# Side-chain swaps in a minibinder against dihydropteroate synthase

The surface that the binder covers on dihydropteroate synthase from Streptosporangiaceae is built mostly of helices. Alanine, valine, leucine, methionine and tryptophan give it a hydrophobic centre, bordered by prolines and polar side chains. The binder is a three-helix protein of 65 residues. All structures and binding outcomes described here are computational predictions, and none has been measured experimentally.

Target sequence: MQPTLVAPGAPVDPSWTRADSPAEAARLVATGAVVVVELPSDLNPALAAAAVYRWHGTQIFITHHHDEVRQALDMTDSLAGRRPPALTRRGLA

Starting binder: MSKKEFLKKLKKELKKYLPDEERQLAFLKNWVKYFKESGIDDEKVIEVFEEEIEYLEKEIEKKKQ

Computed backbone of the complex, before any changes:
Amino acid sequence: MQPTLVAPGAPVDPSWTRADSPAEAARLVATGAVVVVELPSDLNPALAAAAVYRWHGTQIFITHHHDEVRQALDMTDSLAGRRPPALTRRGLA
Amino acid sequence: MSKKEFLKKLKKELKKYLPDEERQLAFLKNWVKYFKESGIDDEKVIEVFEEEIEYLEKEIEKKKQ
């Protein structure tokens, strides 16, 4: 399941649970909540925070760096084992 | 996944998304910093990241000489 990117100031689904730290986000994800976090505005901190939050399963990211954060989230999911393995990488080896 | 297999995968993914070694280094350093500050870190993952950081620092230093 791909994470959702939301622009700052856009309407937020009221069923999403806001977390303000990676530890809080991880705990809420473990309870089954759909967690939303706001990333830092600077690009490099935003990428690192996205990776840490996503490593622990956060689903919704508020950022204006959509393309860059999407790439970081995809990389993180691949490293964490949440993306399906490509048949050419695993099924042929 | 073994540490060696994870390190190989990390190098591949970094090159795919961040082809510049200085960008790869900056990303990993920030990730490790933020991961350690979160209090919910994975020590094996951090060890692999720190190993790659050391490698990248040496490669960048060599290219400046």

At the outset, the binder's first helix lies mainly along the target segment from Gln71 to Leu79, and its second covers the target from Leu47 to His56. Each step applies one or more swaps to the current lead, the best design so far.

## Step 1: K9L/L14W/F35A

K9L/L14W/F35A leaves predicted affinity about the same, so the starting design remains the current lead. Binder Leu9 loses the hydrogen bond that lysine makes to the backbone of target Ser78, and Trp14, like the leucine before it, only grazes target Met75. Binder Ala35 gives up the ring's packing against target Val52, Trp55 and His56. The binder also shifts, and new contacts, including a hydrogen bond from its Ser38 to target His56, may offset the losses.

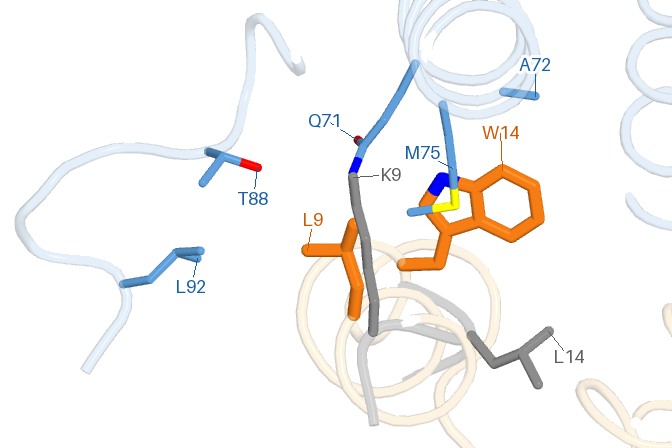
K9L and L14W near target Gln71, Ala72 and Met75, with the old binder superposed on the new pose, old side chains in gray, new ones in orange and target residues in blue. Dashes in these pictures mark polar contacts in a single prediction; a bond that most other predictions lack is treated as absent in the text.

## Step 2: Y17R/N30Y/F35Y

Y17R/N30Y/F35Y is predicted to improve binding and becomes the current lead. In the binder's second helix, Tyr30 rests on target Asn44 and Pro45, where asparagine hardly reaches the surface, and Tyr35 keeps an aromatic ring while adding hydrogen bonds to target Trp55 and His56. Binder Arg17 loses tyrosine's contact with target Gln71 but brings a positive charge beside Asp74. Each swap could plausibly help, and their effects cannot be separated.

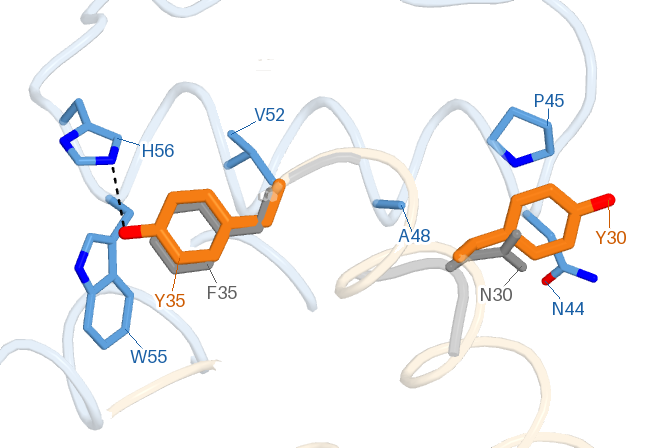
F35Y and N30Y with target Asn44, Pro45, Val52, Trp55 and His56.

## Step 3: Y30I

With Y30I, predicted affinity decreases, and the current lead keeps Tyr30. Isoleucine still touches target Asn44 but trades Pro45 for Ala48. Aromatic rings often lie favorably against proline, so losing that contact may matter. A β-branched residue may also sit less comfortably in the binder's helix.

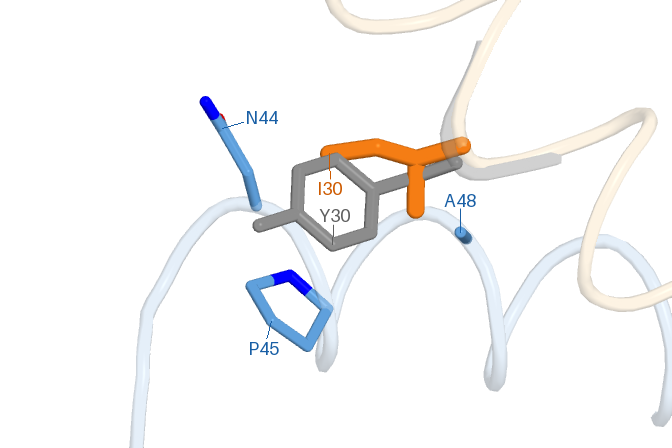
Y30I beside target Asn44, Pro45 and Ala48.

## Step 4: W31F

The W31F variant is predicted to bind much more tightly and takes over as the current lead. Binder position 31 faces the hydrophobic centre, where tryptophan meets target Ala51, Trp55 and Leu79. Phenylalanine keeps Ala51 and Trp55 and reaches Val52 in place of Leu79.

Farther away, binder Arg17 gains a salt bridge to target Asp74 and contact with Gln71, although binder Tyr35 loses its hydrogen bond to target Trp55. One interpretation is that the smaller, wholly nonpolar ring lets both binder helices settle better against the surface.

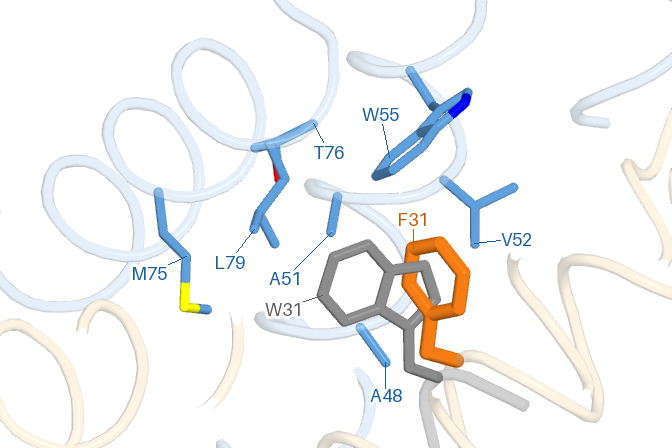
W31F among target Ala51, Val52, Trp55 and Leu79.

## Step 5: Y34E/Y35M/I40V

Y34E/Y35M/I40V is predicted to impair binding severely and is discarded. Binder Tyr34 spreads over target Pro45, Ala48, Ala49 and Val52, whereas glutamate reaches only Val52. Binder Met35 retains target Trp55 but loses Val52 and His56. In the binder's loop, Val40 stays on target His56 and adds a backbone hydrogen bond. The likely cost lies in removing the rings and placing a carboxylate over a nonpolar patch.

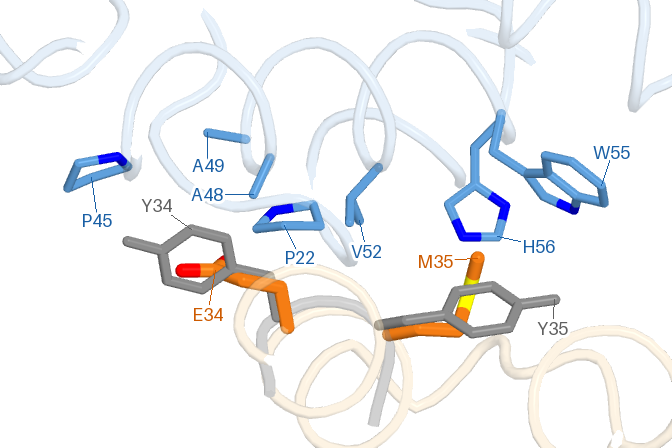
Y34E and Y35M with target Pro45, Ala48, Ala49, Val52, Trp55 and His56.

## Step 6: L10V/F27A/Y35Q

Predicted affinity decreases sharply with L10V/F27A/Y35Q, and the current lead stands. Binder Phe27 spans two target helices, touching Leu47, Ala48 and Ala51 on one and Met75 on the other, while alanine makes no lasting contact. Binder Gln35 hydrogen bonds to target His56 but lacks tyrosine's packing, and Val10 still meets target Leu79. Lost aromatic surface is again a reasonable explanation, though no single swap can be blamed.

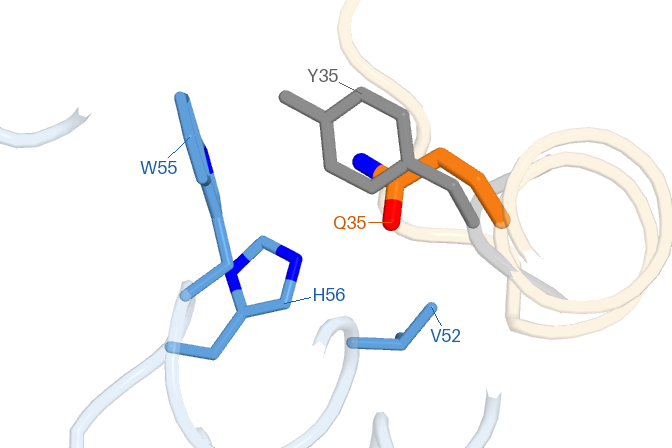
Y35Q beside target Val52, Trp55 and His56.

## Step 7: L14E

L14E yields a design predicted to bind far more weakly, and it is dropped. Binder Leu14, in the first helix, lies against target Met75 in the current lead. The variant cannot be placed reliably on the target, so its contacts are unknown. Tryptophan is tolerated here alongside the other swaps of step 1, which suggests that the difficulty is a charge in hydrophobic surroundings.

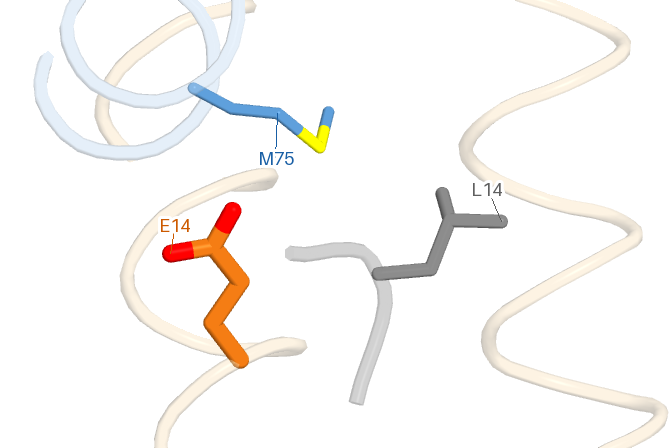
L14E near target Met75, with the variant superposed on the earlier design's pose.

## Step 8: F6M/Y30M/V45Q

F6M/Y30M/V45Q brings a large decrease in predicted affinity and is not kept. Binder Met6 fails to hold phenylalanine's contact with target Leu79, and Met30 loses target Asn44 while retaining Pro45 and Ala48. In the binder's third helix, Gln45 still meets target Trp55, now with a polar side chain. The salt bridge from binder Arg17 to target Asp74 also disappears, so the penalty may reflect losses across the interface.

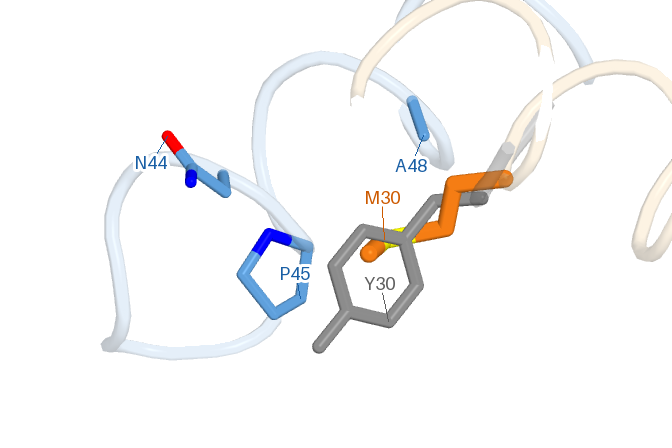
Y30M with target Asn44, Pro45 and Ala48.

## Step 9: F6Y/F31A/S38Q

F6Y/F31A/S38Q is predicted to impair binding greatly, leaving the current lead in place. Before the swaps, binder Phe6 touches target Leu79, binder Ser38 touches target Pro22, and binder Phe31 covers the hydrophobic centre. No dependable arrangement emerges for the variant. Alanine at position 31 would probably leave a central gap, but the other swaps may contribute.

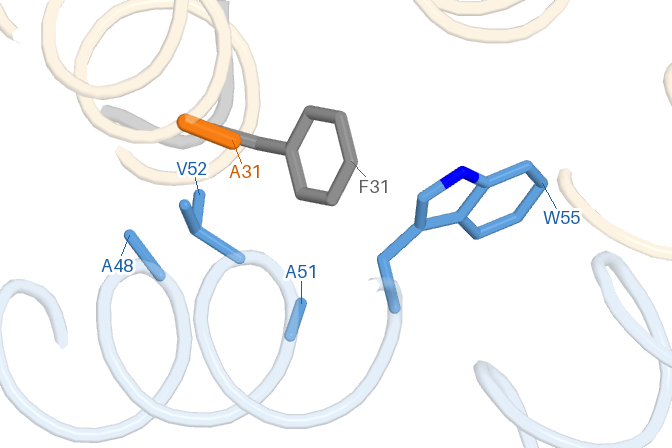
F31A with target Ala48, Ala51, Val52 and Trp55.

## Step 10: K9V/A26V/Y34R

The K9V/A26V/Y34R variant is predicted to bind more weakly and is set aside. Binder Val9 stays on target Leu79 but cannot reproduce lysine's hydrogen bond to Ser78. Binder Arg34 keeps target Ala48 and Ala49 while losing Pro45 and Val52, perhaps because a flexible chain covers this patch less well than a ring. Binder Val26 touches target Asn44, just as alanine does.

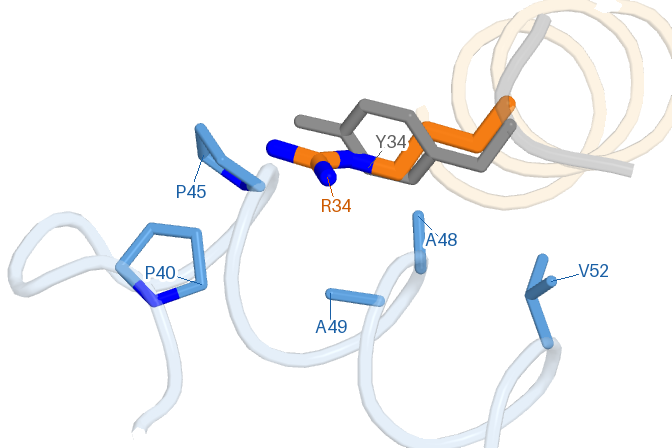
Y34R near target Pro45, Ala48, Ala49 and Val52.

## Step 11: Y30L/I40H/V45I

Predicted affinity is essentially unchanged by Y30L/I40H/V45I, and the swaps are not carried forward. Binder His40 and Ile45 preserve the contacts with target His56 and Trp55, respectively. Binder Leu30 loses target Ala48 but holds Asn44 and Pro45. Unlike the isoleucine of step 3, leucine keeps the proline contact and favors helices, which may explain the difference, although the accompanying swaps could mask a cost.

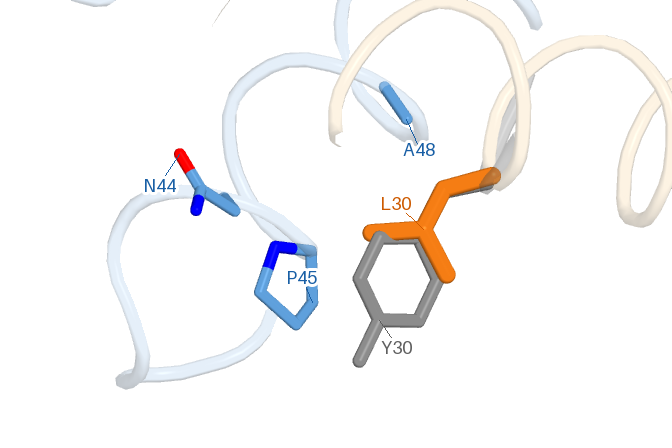
Y30L beside target Asn44, Pro45 and Ala48.

## Step 12: R17F

The R17F variant is predicted to bind about as tightly as the current lead, which retains Arg17. Arginine forms a hydrogen bond to target Gln71 and a salt bridge to Asp74. Phenylalanine gives up both and lies against target Leu47, Gln71, Ala72 and Met75. Hydrophobic packing thus appears able to replace polar interactions at this edge of the site.

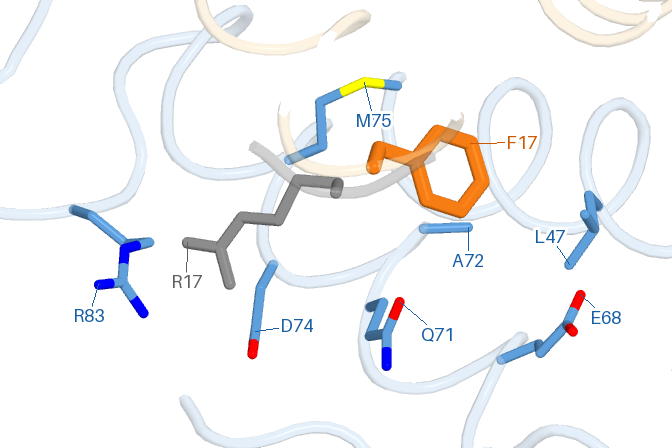
R17F among target Leu47, Gln71, Ala72, Asp74 and Met75.

## Step 13: I40K

Predicted affinity increases with I40K, making this variant the current lead. In the loop after the binder's second helix, isoleucine rests against target His56, whereas lysine only brushes target Ala26 and His56. The contacts do not explain the gain. A charged residue may simply suit a loop at the edge of the interface.

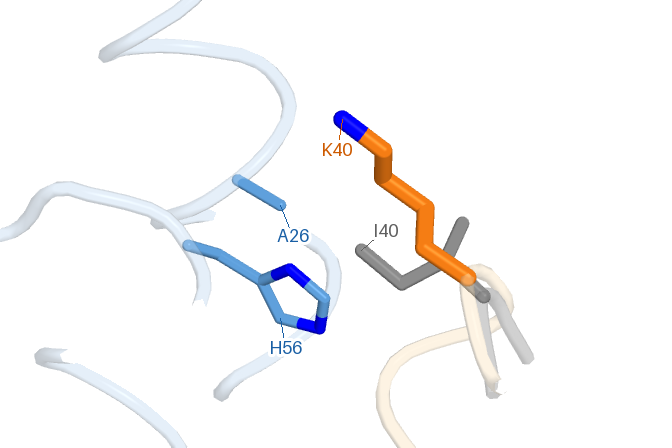
I40K near target Ala26 and His56.

## Step 14: E13R

E13R is predicted to impair binding markedly and is rejected. In the binder's first helix, arginine keeps glutamate's hydrogen bond to target Ser78 and its contacts with Met75 and Leu79. Only the packing of binder residues 9 and 13 against target Ser78 is lost, which hardly accounts for so large an effect. Placing a positive charge between binder Lys9 and Arg17, each a turn away, may replace helix-stabilizing attraction with repulsion.

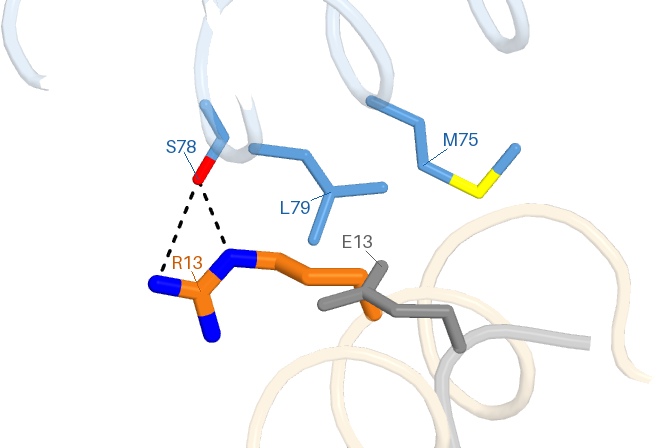
E13R with target Met75, Ser78 and Leu79.

## Step 15: R17E

With R17E, predicted affinity decreases steeply, so arginine stays. Glutamate touches only target Met75, losing the hydrogen bond to Gln71 and the salt bridge to Asp74. Phenylalanine forgoes those bonds at little cost in step 12, so their loss is an incomplete explanation. Glutamate offers no replacement packing and is probably repelled by target Asp74.

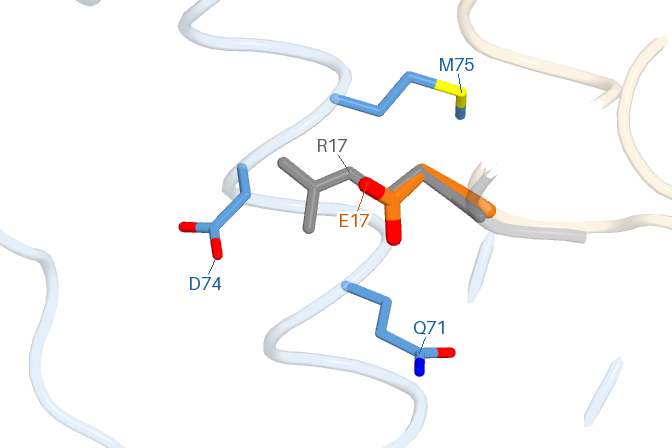
R17E beside target Gln71, Asp74 and Met75.

## Step 16: F6Y/R17M/F31Q

The F6Y/R17M/F31Q variant is predicted to bind much more weakly and is not adopted. Its position on the target is too uncertain to assign contacts. The swaps add a hydroxyl to the ring that meets target Leu79, remove the charge paired with target Asp74, and replace the binder's central ring with a polar amide. As in step 9, losing Phe31 is a plausible cause, but both variants also carry F6Y.

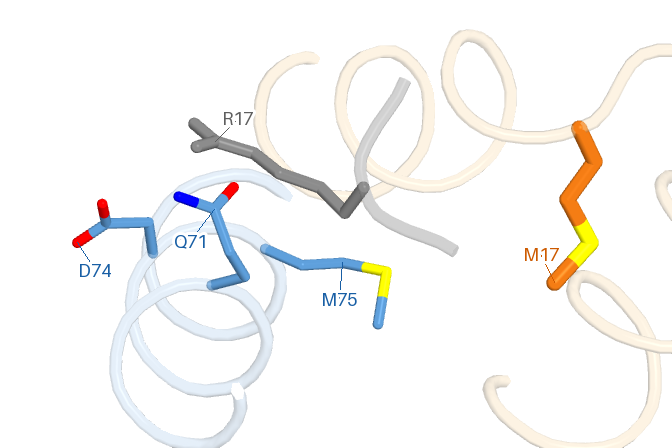
R17M near target Gln71, Asp74 and Met75, with the variant superposed on the earlier design's pose.

## The resulting design: Y17R/N30Y/W31F/F35Y/I40K

The best design overall combines the swaps of steps 2, 4 and 13. It is predicted to bind far more tightly than the starting binder, and its interface is modelled with confidence.

Final binder: MSKKEFLKKLKKELKKRLPDEERQLAFLKYFVKYYKESGKDDEKVIEVFEEEIEYLEKEIEKKKQ

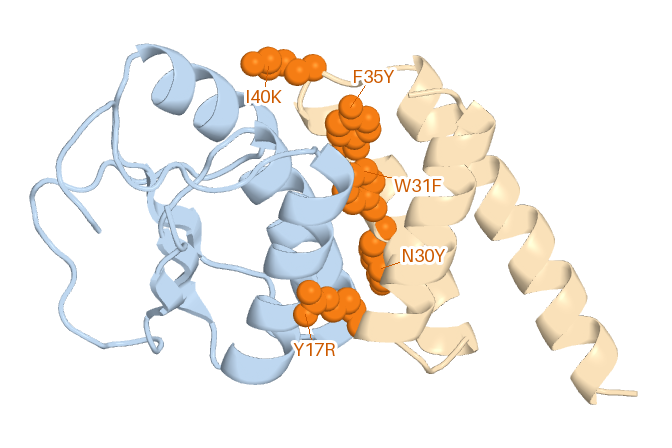
The whole final complex, with the target in pale blue, the binder in pale orange and the side chains of Y17R/N30Y/W31F/F35Y/I40K as orange spheres.

## What the target wants from a binder

The predictions favor an aromatic face on the binder's second helix. The clearest preference is for phenylalanine over tryptophan at position 31, against target Ala51, Val52 and Trp55. Around it, binder Phe27 bridges two target helices, and Tyr34 and Tyr35 cover the target from Pro45 to His56, although support for these rings comes from combined swaps. Binder position 30 does best with a side chain that reaches target Asn44 and Pro45, such as tyrosine or perhaps leucine.

On the first helix, the favored pattern sets hydrophobic residues at binder positions 6, 10 and 14 against target Leu79 and Met75, with binder Lys9 and Glu13 hydrogen bonding to target Ser78. Binder position 17 accepts either arginine, paired with target Asp74, or a packed phenylalanine. In the binder's loop, lysine is preferred to isoleucine at position 40.

The predictions disfavor glutamate at binder positions 14 and 17, arginine at 13 and isoleucine at 30, along with most combinations that replace the second helix's rings with small, polar or charged side chains.